The surface that this nanobody covers on succinate dehydrogenase assembly factor 2, from Algiphilus, is mostly helical, with adjoining loops, and mixes hydrophobic and charged side chains. Structures and outcomes here are all computed: each verdict comes from a structure prediction model's interface score rather than from an experiment.

Target sequence: MRRYTGRMTDTSIPRELRWRLRRGMKELDLVLTRWAEDCYAEASDESRQAFHALLDQEDPDLWSWLMGYRPPPPGVIADMIDDLRRYR

Starting nanobody, numbered sequentially along the chain: EVQLLESGGGEVQPGGSLRLSCAASGFTISKYITSWYRQAPGKQREWVSTILSGGDTLYAESVKGRFTISRDNAKNTLYLQMSSLRAEDTAVYYCAKLDLALSVFTEDAASWGQGTLVTVKP

The predicted pose of the binder on its target:
Amino acid sequence: MRRYTGRMTDTSIPRELRWRLRRGMKELDLVLTRWAEDCYAEASDESRQAFHALLDQEDPDLWSWLMGYRPPPPGVIADMIDDLRRYR
Amino acid sequence: EVQLLESGGGEVQPGGSLRLSCAASGFTISKYITSWYRQAPGKQREWVSTILSGGDTLYAESVKGRFTISRDNAKNTLYLQMSSLRAEDTAVYYCAKLDLALSVFTEDAASWGQGTLVTVKP
């Protein structure tokens, strides 16, 4: 899912989402922004909602889950963490 | 070039304390995620503690409340203050610099020191 014909080049991610992606931890900002730019526009409504739920979490928790130091909460957060770990 | 030099290991009685140091060169320690790992004989290397670039700290459950990670940015040095040491803490301790630009969420992208041995006598 590298580039969608016309829709990703014509449609940017929402400005509010770009603001939320600027969390101040460059390692997280890189990973989250990469997924959003590559995947958000074509993601299902469920995946988009899961991504927003992930952005509500604290940076140390996100990092612990992404590195596998601790398991994420089961459900939409865990699914999104799995997706982020696969998209580099 | 990136170098990490651990020191401060040694023998200690159960309940004792040690402070490990990791002198870093070739990068600014406060701008990267740095961690302590350990490897006991015959076991896989395990994560111990991490300090994020912003200063937040994370600990493995087995060391929470006993170990404290910190850094001295002026000396470009990472520390691990260990207290209430137990026999199961016996291991070679390594510091690591994670480089997420190459391989996100994998220890294979880390730069490693040579390690310092901590032995807690039974």
């Amino acid at each position: 899912m590298r580039r969608y014909t016309g829709r990703m080049t014509d449609t940017s991610i929402p400005r509010e989402l770009r603001w939320r992606l600027r969390r101040g931890m460059k390692e997280l900002d890189l990973v989250l922004t990469r997924w959003a730019e590559d995947c958000y526009a074509e993601a299902s409504d469920e995946s988009r909602q899961a991504f927003h739920a992930l952005l509500d979490q604290e940076d140390p928790d996100l990092w612990s889950w992404l590195m596998g130091y601790r398991p994420p909460p089961p459900g939409v957060i865990a699914d999104m963490i799995d997706d982020l770990r696969r998209y580099r | 070039e990136v170098q990490l030099l651990e020191s401060g290991g040694g023998e200690v009685q159960p309940g004792g304390s040690l402070r490990l140091s990791c002198a870093a060169s070739g990068f600014t320690i406060s701008k990267y995620i740095t961690s302590w790992y350990r490897q006991a004989p015959g076991k896989q290397r395990e994560w111990v503690s991490t300090i994020l670039s912003g200063g937040d700290t994370l600990y493995a459950e087995s060391v929470k409340g006993r170990f404290t990670i910190s850094r001295d940015n002026a000396k470009n040095t990472l520390y691990l203050q260990m207290s209430s040491l137990r026999a199961e803490d016996t291991a070679v301790y390594y510091c690591a610099k994670l480089d997420l630009a190459l391989s996100v969420f994998t220890e294979d992208a880390a730069s490693w020191g040579q390690g310092t041995l901590v032995t807690v006598k039974p």

Each step mutates the parent sequence, meaning the best design so far, and is compared with it.

The first step changes Leu52 to Arg in CDR2, and the variant scores far below the parent sequence. Leucine lies against the target's Met25, Pro60 and Trp63, whereas the arginine variant has no reliable pose. This nonpolar patch probably accommodates a long, charged side chain poorly.

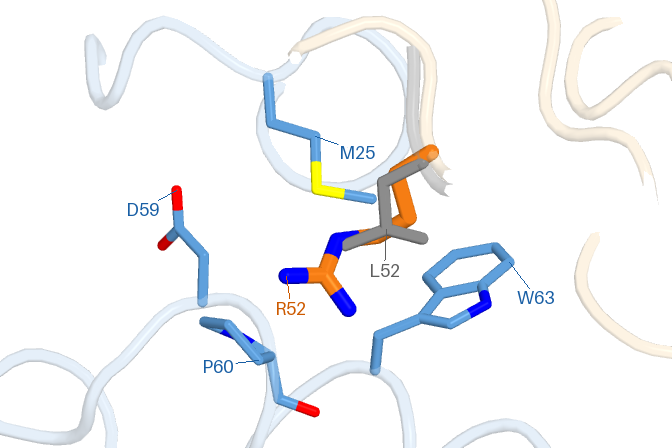
Leu52 to Arg, overlaid on the parent pose, with the old side chain gray, the new one orange, and target Met25, Pro60 and Trp63 blue. Each close-up shows one of several predicted models, with close polar atoms joined by dashes; only those that persist from model to model count as bonds in the text.

Combining Leu52 to Trp with Phe105 to Val in CDR3 is expected to hurt greatly. Phe105 normally spans target Val31, Trp63, Leu66, Met67 and Arg85, and the variant cannot be placed confidently. Crowding at 52, lost packing at 105, or both could be responsible.

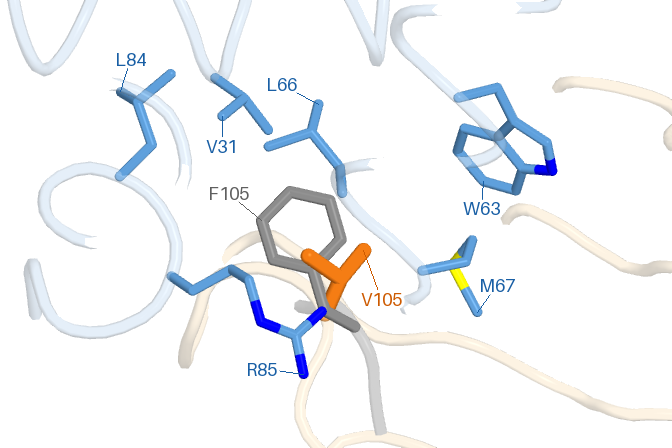
Phe105 to Val among target Val31, Trp63, Leu66, Met67 and Arg85.

Ile33 to Tyr, in CDR1, is far inferior by the score. Isoleucine fits against target Glu27 and Trp63, and tyrosine leaves the pose uncertain, perhaps because its ring needs more room.

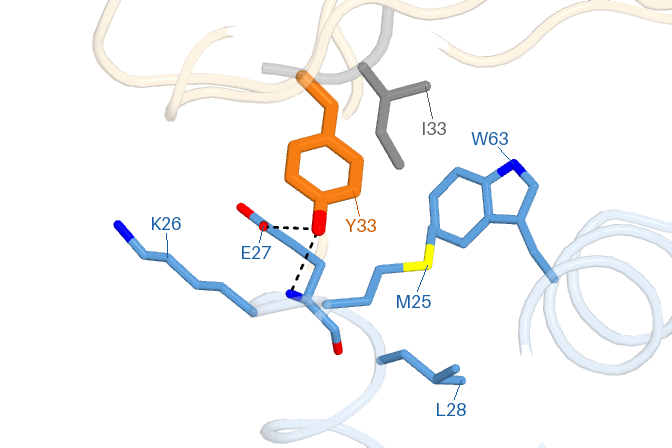
Ile33 to Tyr near target Glu27 and Trp63.

With Leu58 to Met in CDR2, the design scores below the parent sequence. Leucine rests on target Tyr69, but no dependable pose emerges for the more flexible methionine, so the cause remains unclear.

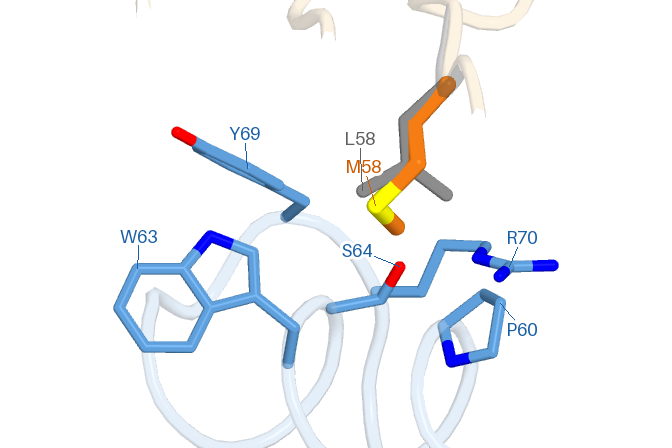
Leu58 to Met, overlaid on the parent pose, near target Pro60, Trp63 and Tyr69.

Thr50 to Ile, also in CDR2, is expected to hurt severely. Threonine forms a hydrogen bond with target Tyr69, and the variant lacks a convincing pose. Replacing a small hydroxyl with hydrocarbon may be unfavorable beside the tyrosine's polar tip.

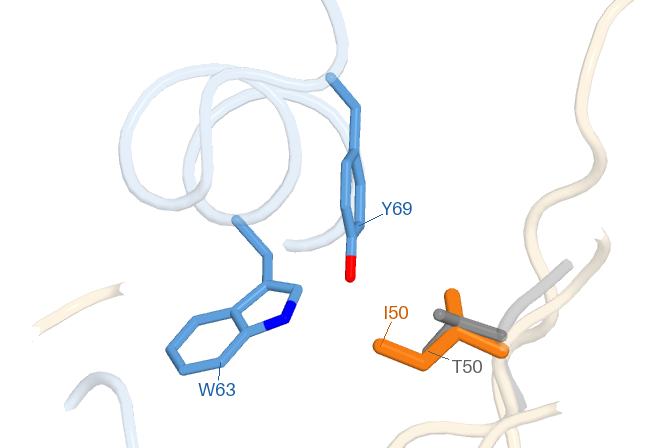
Thr50 to Ile beside target Trp63 and Tyr69.

Changing Leu98 to Ile in CDR3 leaves the score about level. Leucine has no consistent contact here, while isoleucine reaches target Trp63, and the binder's framework Tyr37 gains a hydrogen bond to target Tyr69. These added contacts bring no clear benefit, and the mutation is not kept.

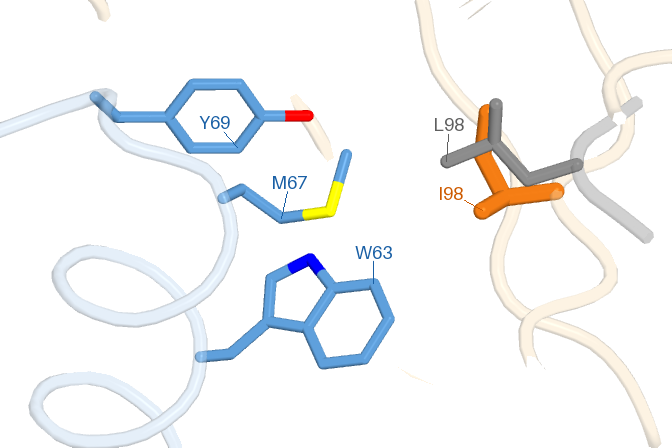
Leu98 to Ile with target Trp63, Met67 and Tyr69.

The CDR3 pair Ser103 to Ile and Phe105 to Asn is inferior by the score. Ile103 meets target Val31 and Trp63, where serine had no steady partner, but Asn105 retains none of phenylalanine's packing. The new hydrophobic contact seemingly cannot make up for the broader one lost.

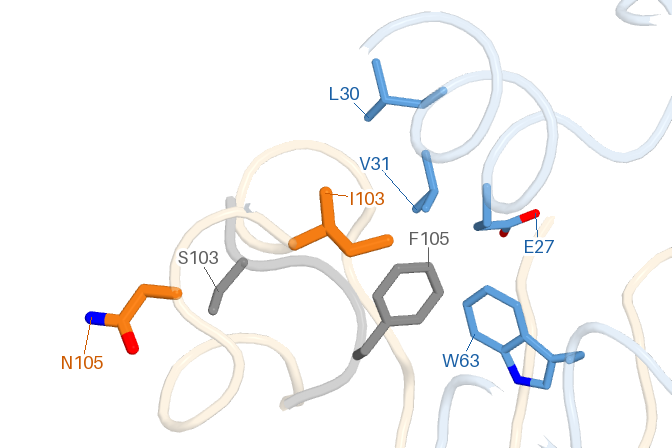
Ser103 to Ile and Phe105 to Asn near target Val31 and Trp63, with the parent overlaid on the new pose.

Leu58 to Phe scores about the same as the parent sequence, which is retained. The ring extends contact from target Tyr69 to Pro60 and Trp63, and the binder's Leu52 and Ser53 engage target Glu27. Binder Asp56, however, leaves Pro60, so gains and losses may cancel.

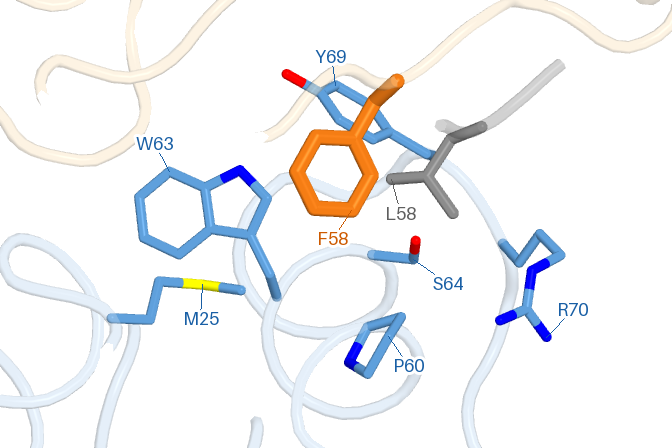
Leu58 to Phe among target Pro60, Trp63 and Tyr69.

Together, Leu58 to Tyr and Val104 to Ile in CDR3 are expected to hurt. Tyr58 touches target Trp63 as well as Tyr69, and Ile104 keeps valine's contact with target Val31. The pose shifts, adding backbone hydrogen bonds to target Glu27 and Arg34 while separating binder Asp56 from target Pro60. The contacts do not single out either mutation.

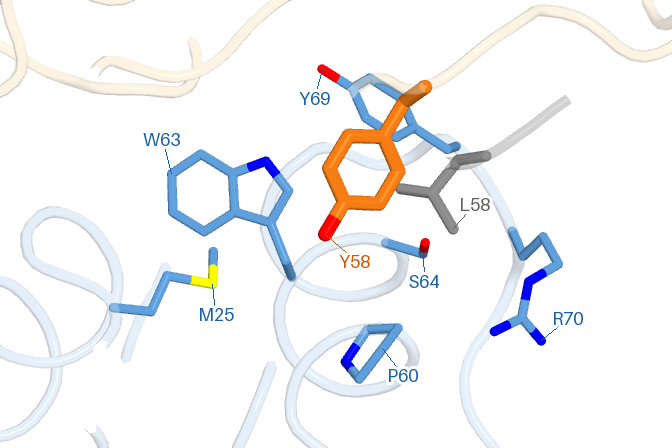
Leu58 to Tyr near target Pro60, Trp63 and Tyr69.

Tyr32 to Arg, in CDR1, scores above the parent sequence and is carried forward. Tyrosine only grazes target Glu27, whereas arginine forms a salt bridge with it, the likely source of the gain. Binder Ile33 adds a backbone hydrogen bond to the same glutamate and framework Trp47 a hydrogen bond to target Tyr69, although binder Lys31 loses its backbone bond to target Lys26.

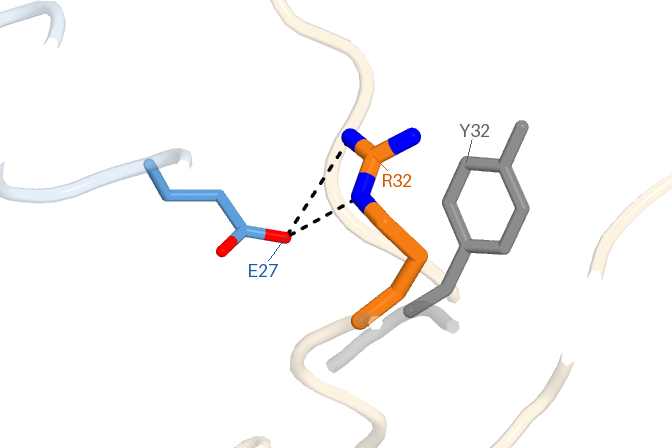
Tyr32 to Arg beside target Glu27.

The step pairing Thr50 to Val with Leu52 to Ile is far inferior by the score, and its pose is unresolved. Valine removes the hydroxyl that bonds to target Tyr69, and isoleucine moves the branch point of a side chain fitted against target Met25, Asp59, Pro60 and Trp63. Size is nearly conserved, suggesting that polarity or shape matters.

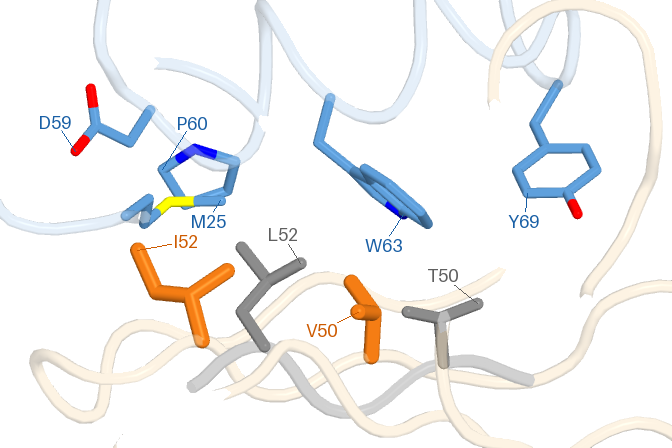
Thr50 to Val and Leu52 to Ile with target Met25, Pro60, Trp63 and Tyr69.

Ser53 to Val, in CDR2, is expected to help and joins the parent sequence. Serine merely brushes target Gly24 and Met25, while valine settles against Met25. A small hydrophobic group plausibly suits this loop methionine better than a hydroxyl does.

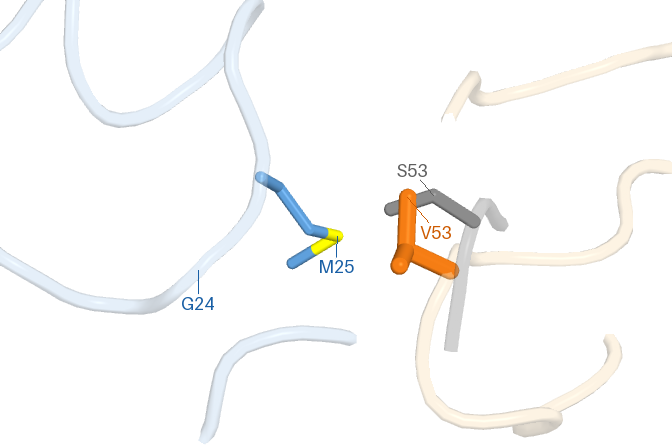
Ser53 to Val beside target Gly24 and Met25.

With Ser103 to Ile and Thr106 to Asn in CDR3, the design scores far below the parent sequence. Position 103 gains packing against target Val31 and Leu66, and position 106 stays marginal to target Arg88. Elsewhere, the binder loses the Arg32 salt bridge and the Val53 contact, which may explain the cost, though neither mutation is isolated.

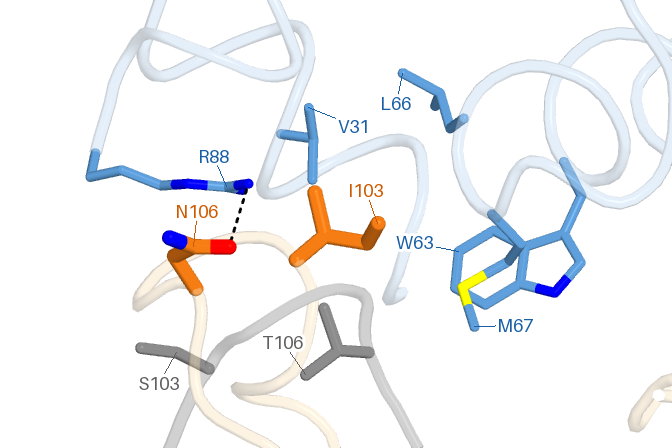
Ser103 to Ile and Thr106 to Asn near target Val31, Leu66 and Arg88, with the parent overlaid on the new pose.

Leu52 to Tyr is expected to hurt greatly. Leucine's fit against target Met25, Asp59, Pro60 and Trp63 gives way to an uncertain pose. Taken with the other replacements here, this suggests a site selective for leucine's shape as well as its hydrophobicity.

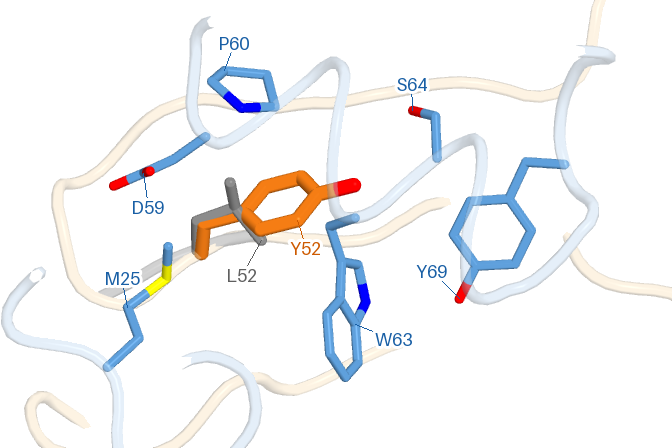
Leu52 to Tyr, overlaid on the parent pose, among target Met25, Asp59, Pro60 and Trp63.

Leu98 to Lys with Phe105 to Leu is superior by the score, and both mutations are kept. Leu98 touches only target Trp63 in the parent, whereas lysine also lies along Glu27 and Met67, perhaps offering hydrocarbon for packing and a positive charge near the acid. Leu105 keeps phenylalanine's current contacts with target Val31, Leu66 and Arg85 and adds Trp63, Met67 and Arg88. Binder Leu102 gains a backbone hydrogen bond to target Arg34, and binder Val104 reaches target Glu27 and Leu30, while binder Thr50 loses its hydrogen bond. The credit belongs to the pair.

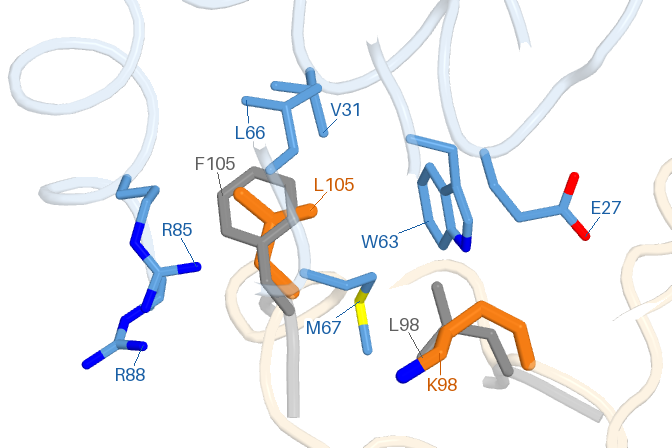
Leu98 to Lys and Phe105 to Leu among target Glu27, Val31, Trp63, Met67 and Arg88.

Leu100 to Phe, in CDR3, scores far below the parent sequence. Both side chains touch target Lys26, but the ring trades target Glu27 for Leu30. That modest exchange does not readily explain so large a drop.

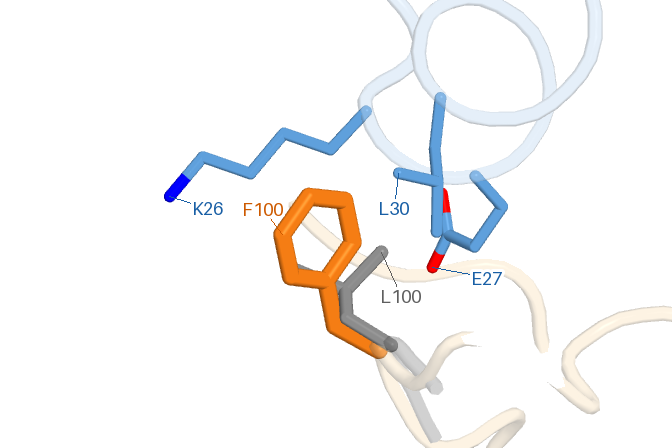
Leu100 to Phe beside target Lys26, Glu27 and Leu30.

Changing Lys98 to Ala is expected to hurt. Alanine hardly reaches target Glu27 and gives up Trp63 and Met67, while binder Leu102, Val104 and Leu105 also lose contacts. The long lysine may therefore help position the rest of CDR3.

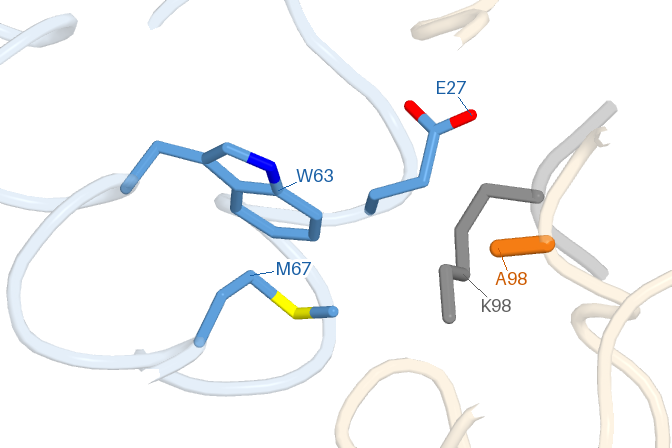
Lys98 to Ala with target Glu27, Trp63 and Met67.

Leu102 to Ile, in CDR3, is inferior by the score. The backbone hydrogen bond to target Arg34 disappears, as does packing by binder Val104 and Leu105 against target Leu30, Trp63 and Arg88. Branching closer to the backbone may alter the loop's conformation.

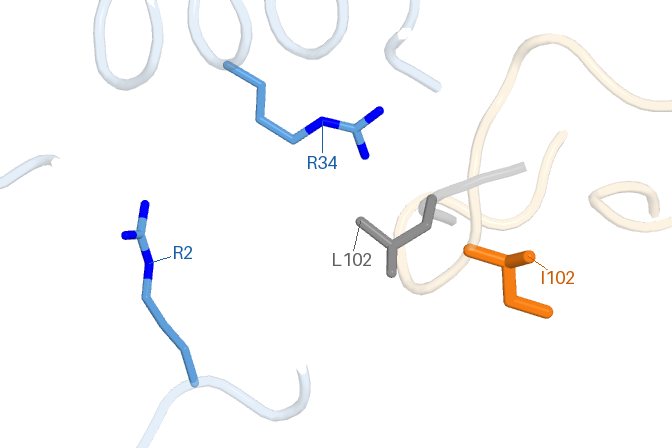
Leu102 to Ile near target Arg2 and Arg34.

Leu58 to Phe, applied to the current parent sequence, scores far below it. Leucine now rests on target Pro60, and the variant has no trustworthy pose. The same mutation was neutral earlier, so the intervening changes may have left less freedom to accommodate a ring.

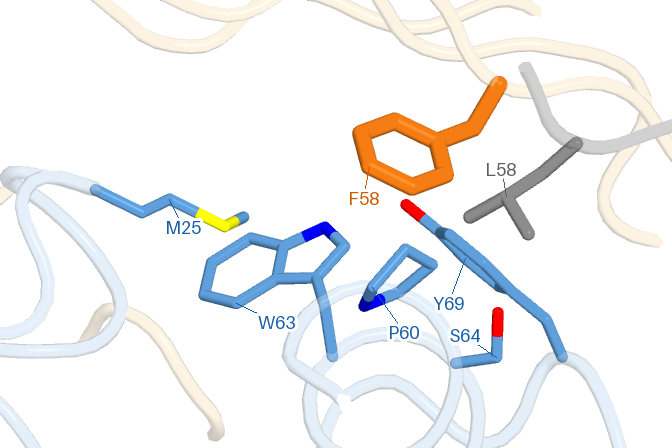
Leu58 to Phe beside target Pro60, Trp63 and Tyr69.

The best design carries Tyr32 to Arg, Ser53 to Val, Leu98 to Lys and Phe105 to Leu. It scores far above the start, and its interface is predicted with confidence.

Final sequence: EVQLLESGGGEVQPGGSLRLSCAASGFTISKRITSWYRQAPGKQREWVSTILVGGDTLYAESVKGRFTISRDNAKNTLYLQMSSLRAEDTAVYYCAKKDLALSVLTEDAASWGQGTLVTVKP

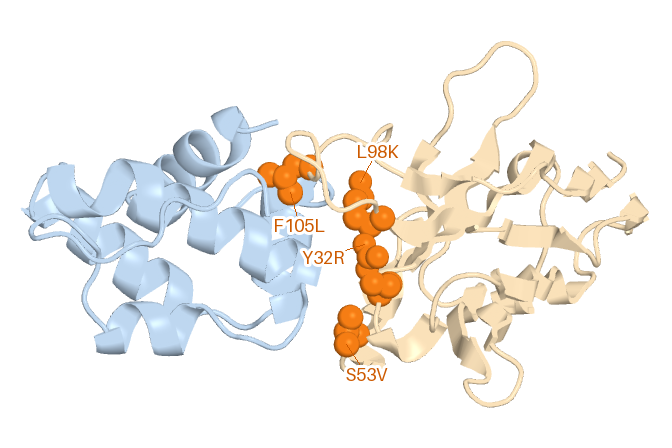
The final complex, with the target pale blue, the binder pale orange, and side chains that differ from the start as orange spheres.

The predictions favor a binder that covers the hydrophobic surface around target Trp63 with aliphatic side chains and places positive charge near target Glu27. On the binder, Ile33 and Leu52 pack against target Met25 and Trp63, Val53 adds to the cover of Met25, and Leu105 spans the helical patch that includes target Val31, Leu66 and Met67. Binder Arg32 supplies the salt bridge, and the long Lys98 lies against both the glutamate and the hydrophobic surface. Around these, the binder's framework Tyr37 and Trp47 meet target Tyr69, and the predictions favor retaining a small polar threonine at 50 and leucines at 58, 100 and 102.

They disfavor aromatic rings at binder positions 33, 52 and 100, and at 58 in the final context, along with arginine at 52 and truncation at 98. Valine or asparagine at 105 and isoleucine at 103 are also suspect, though seen only in paired mutations. Added contacts alone do not ensure a gain, and against this target the predictions favor those that leave the central packing and the salt bridge in place.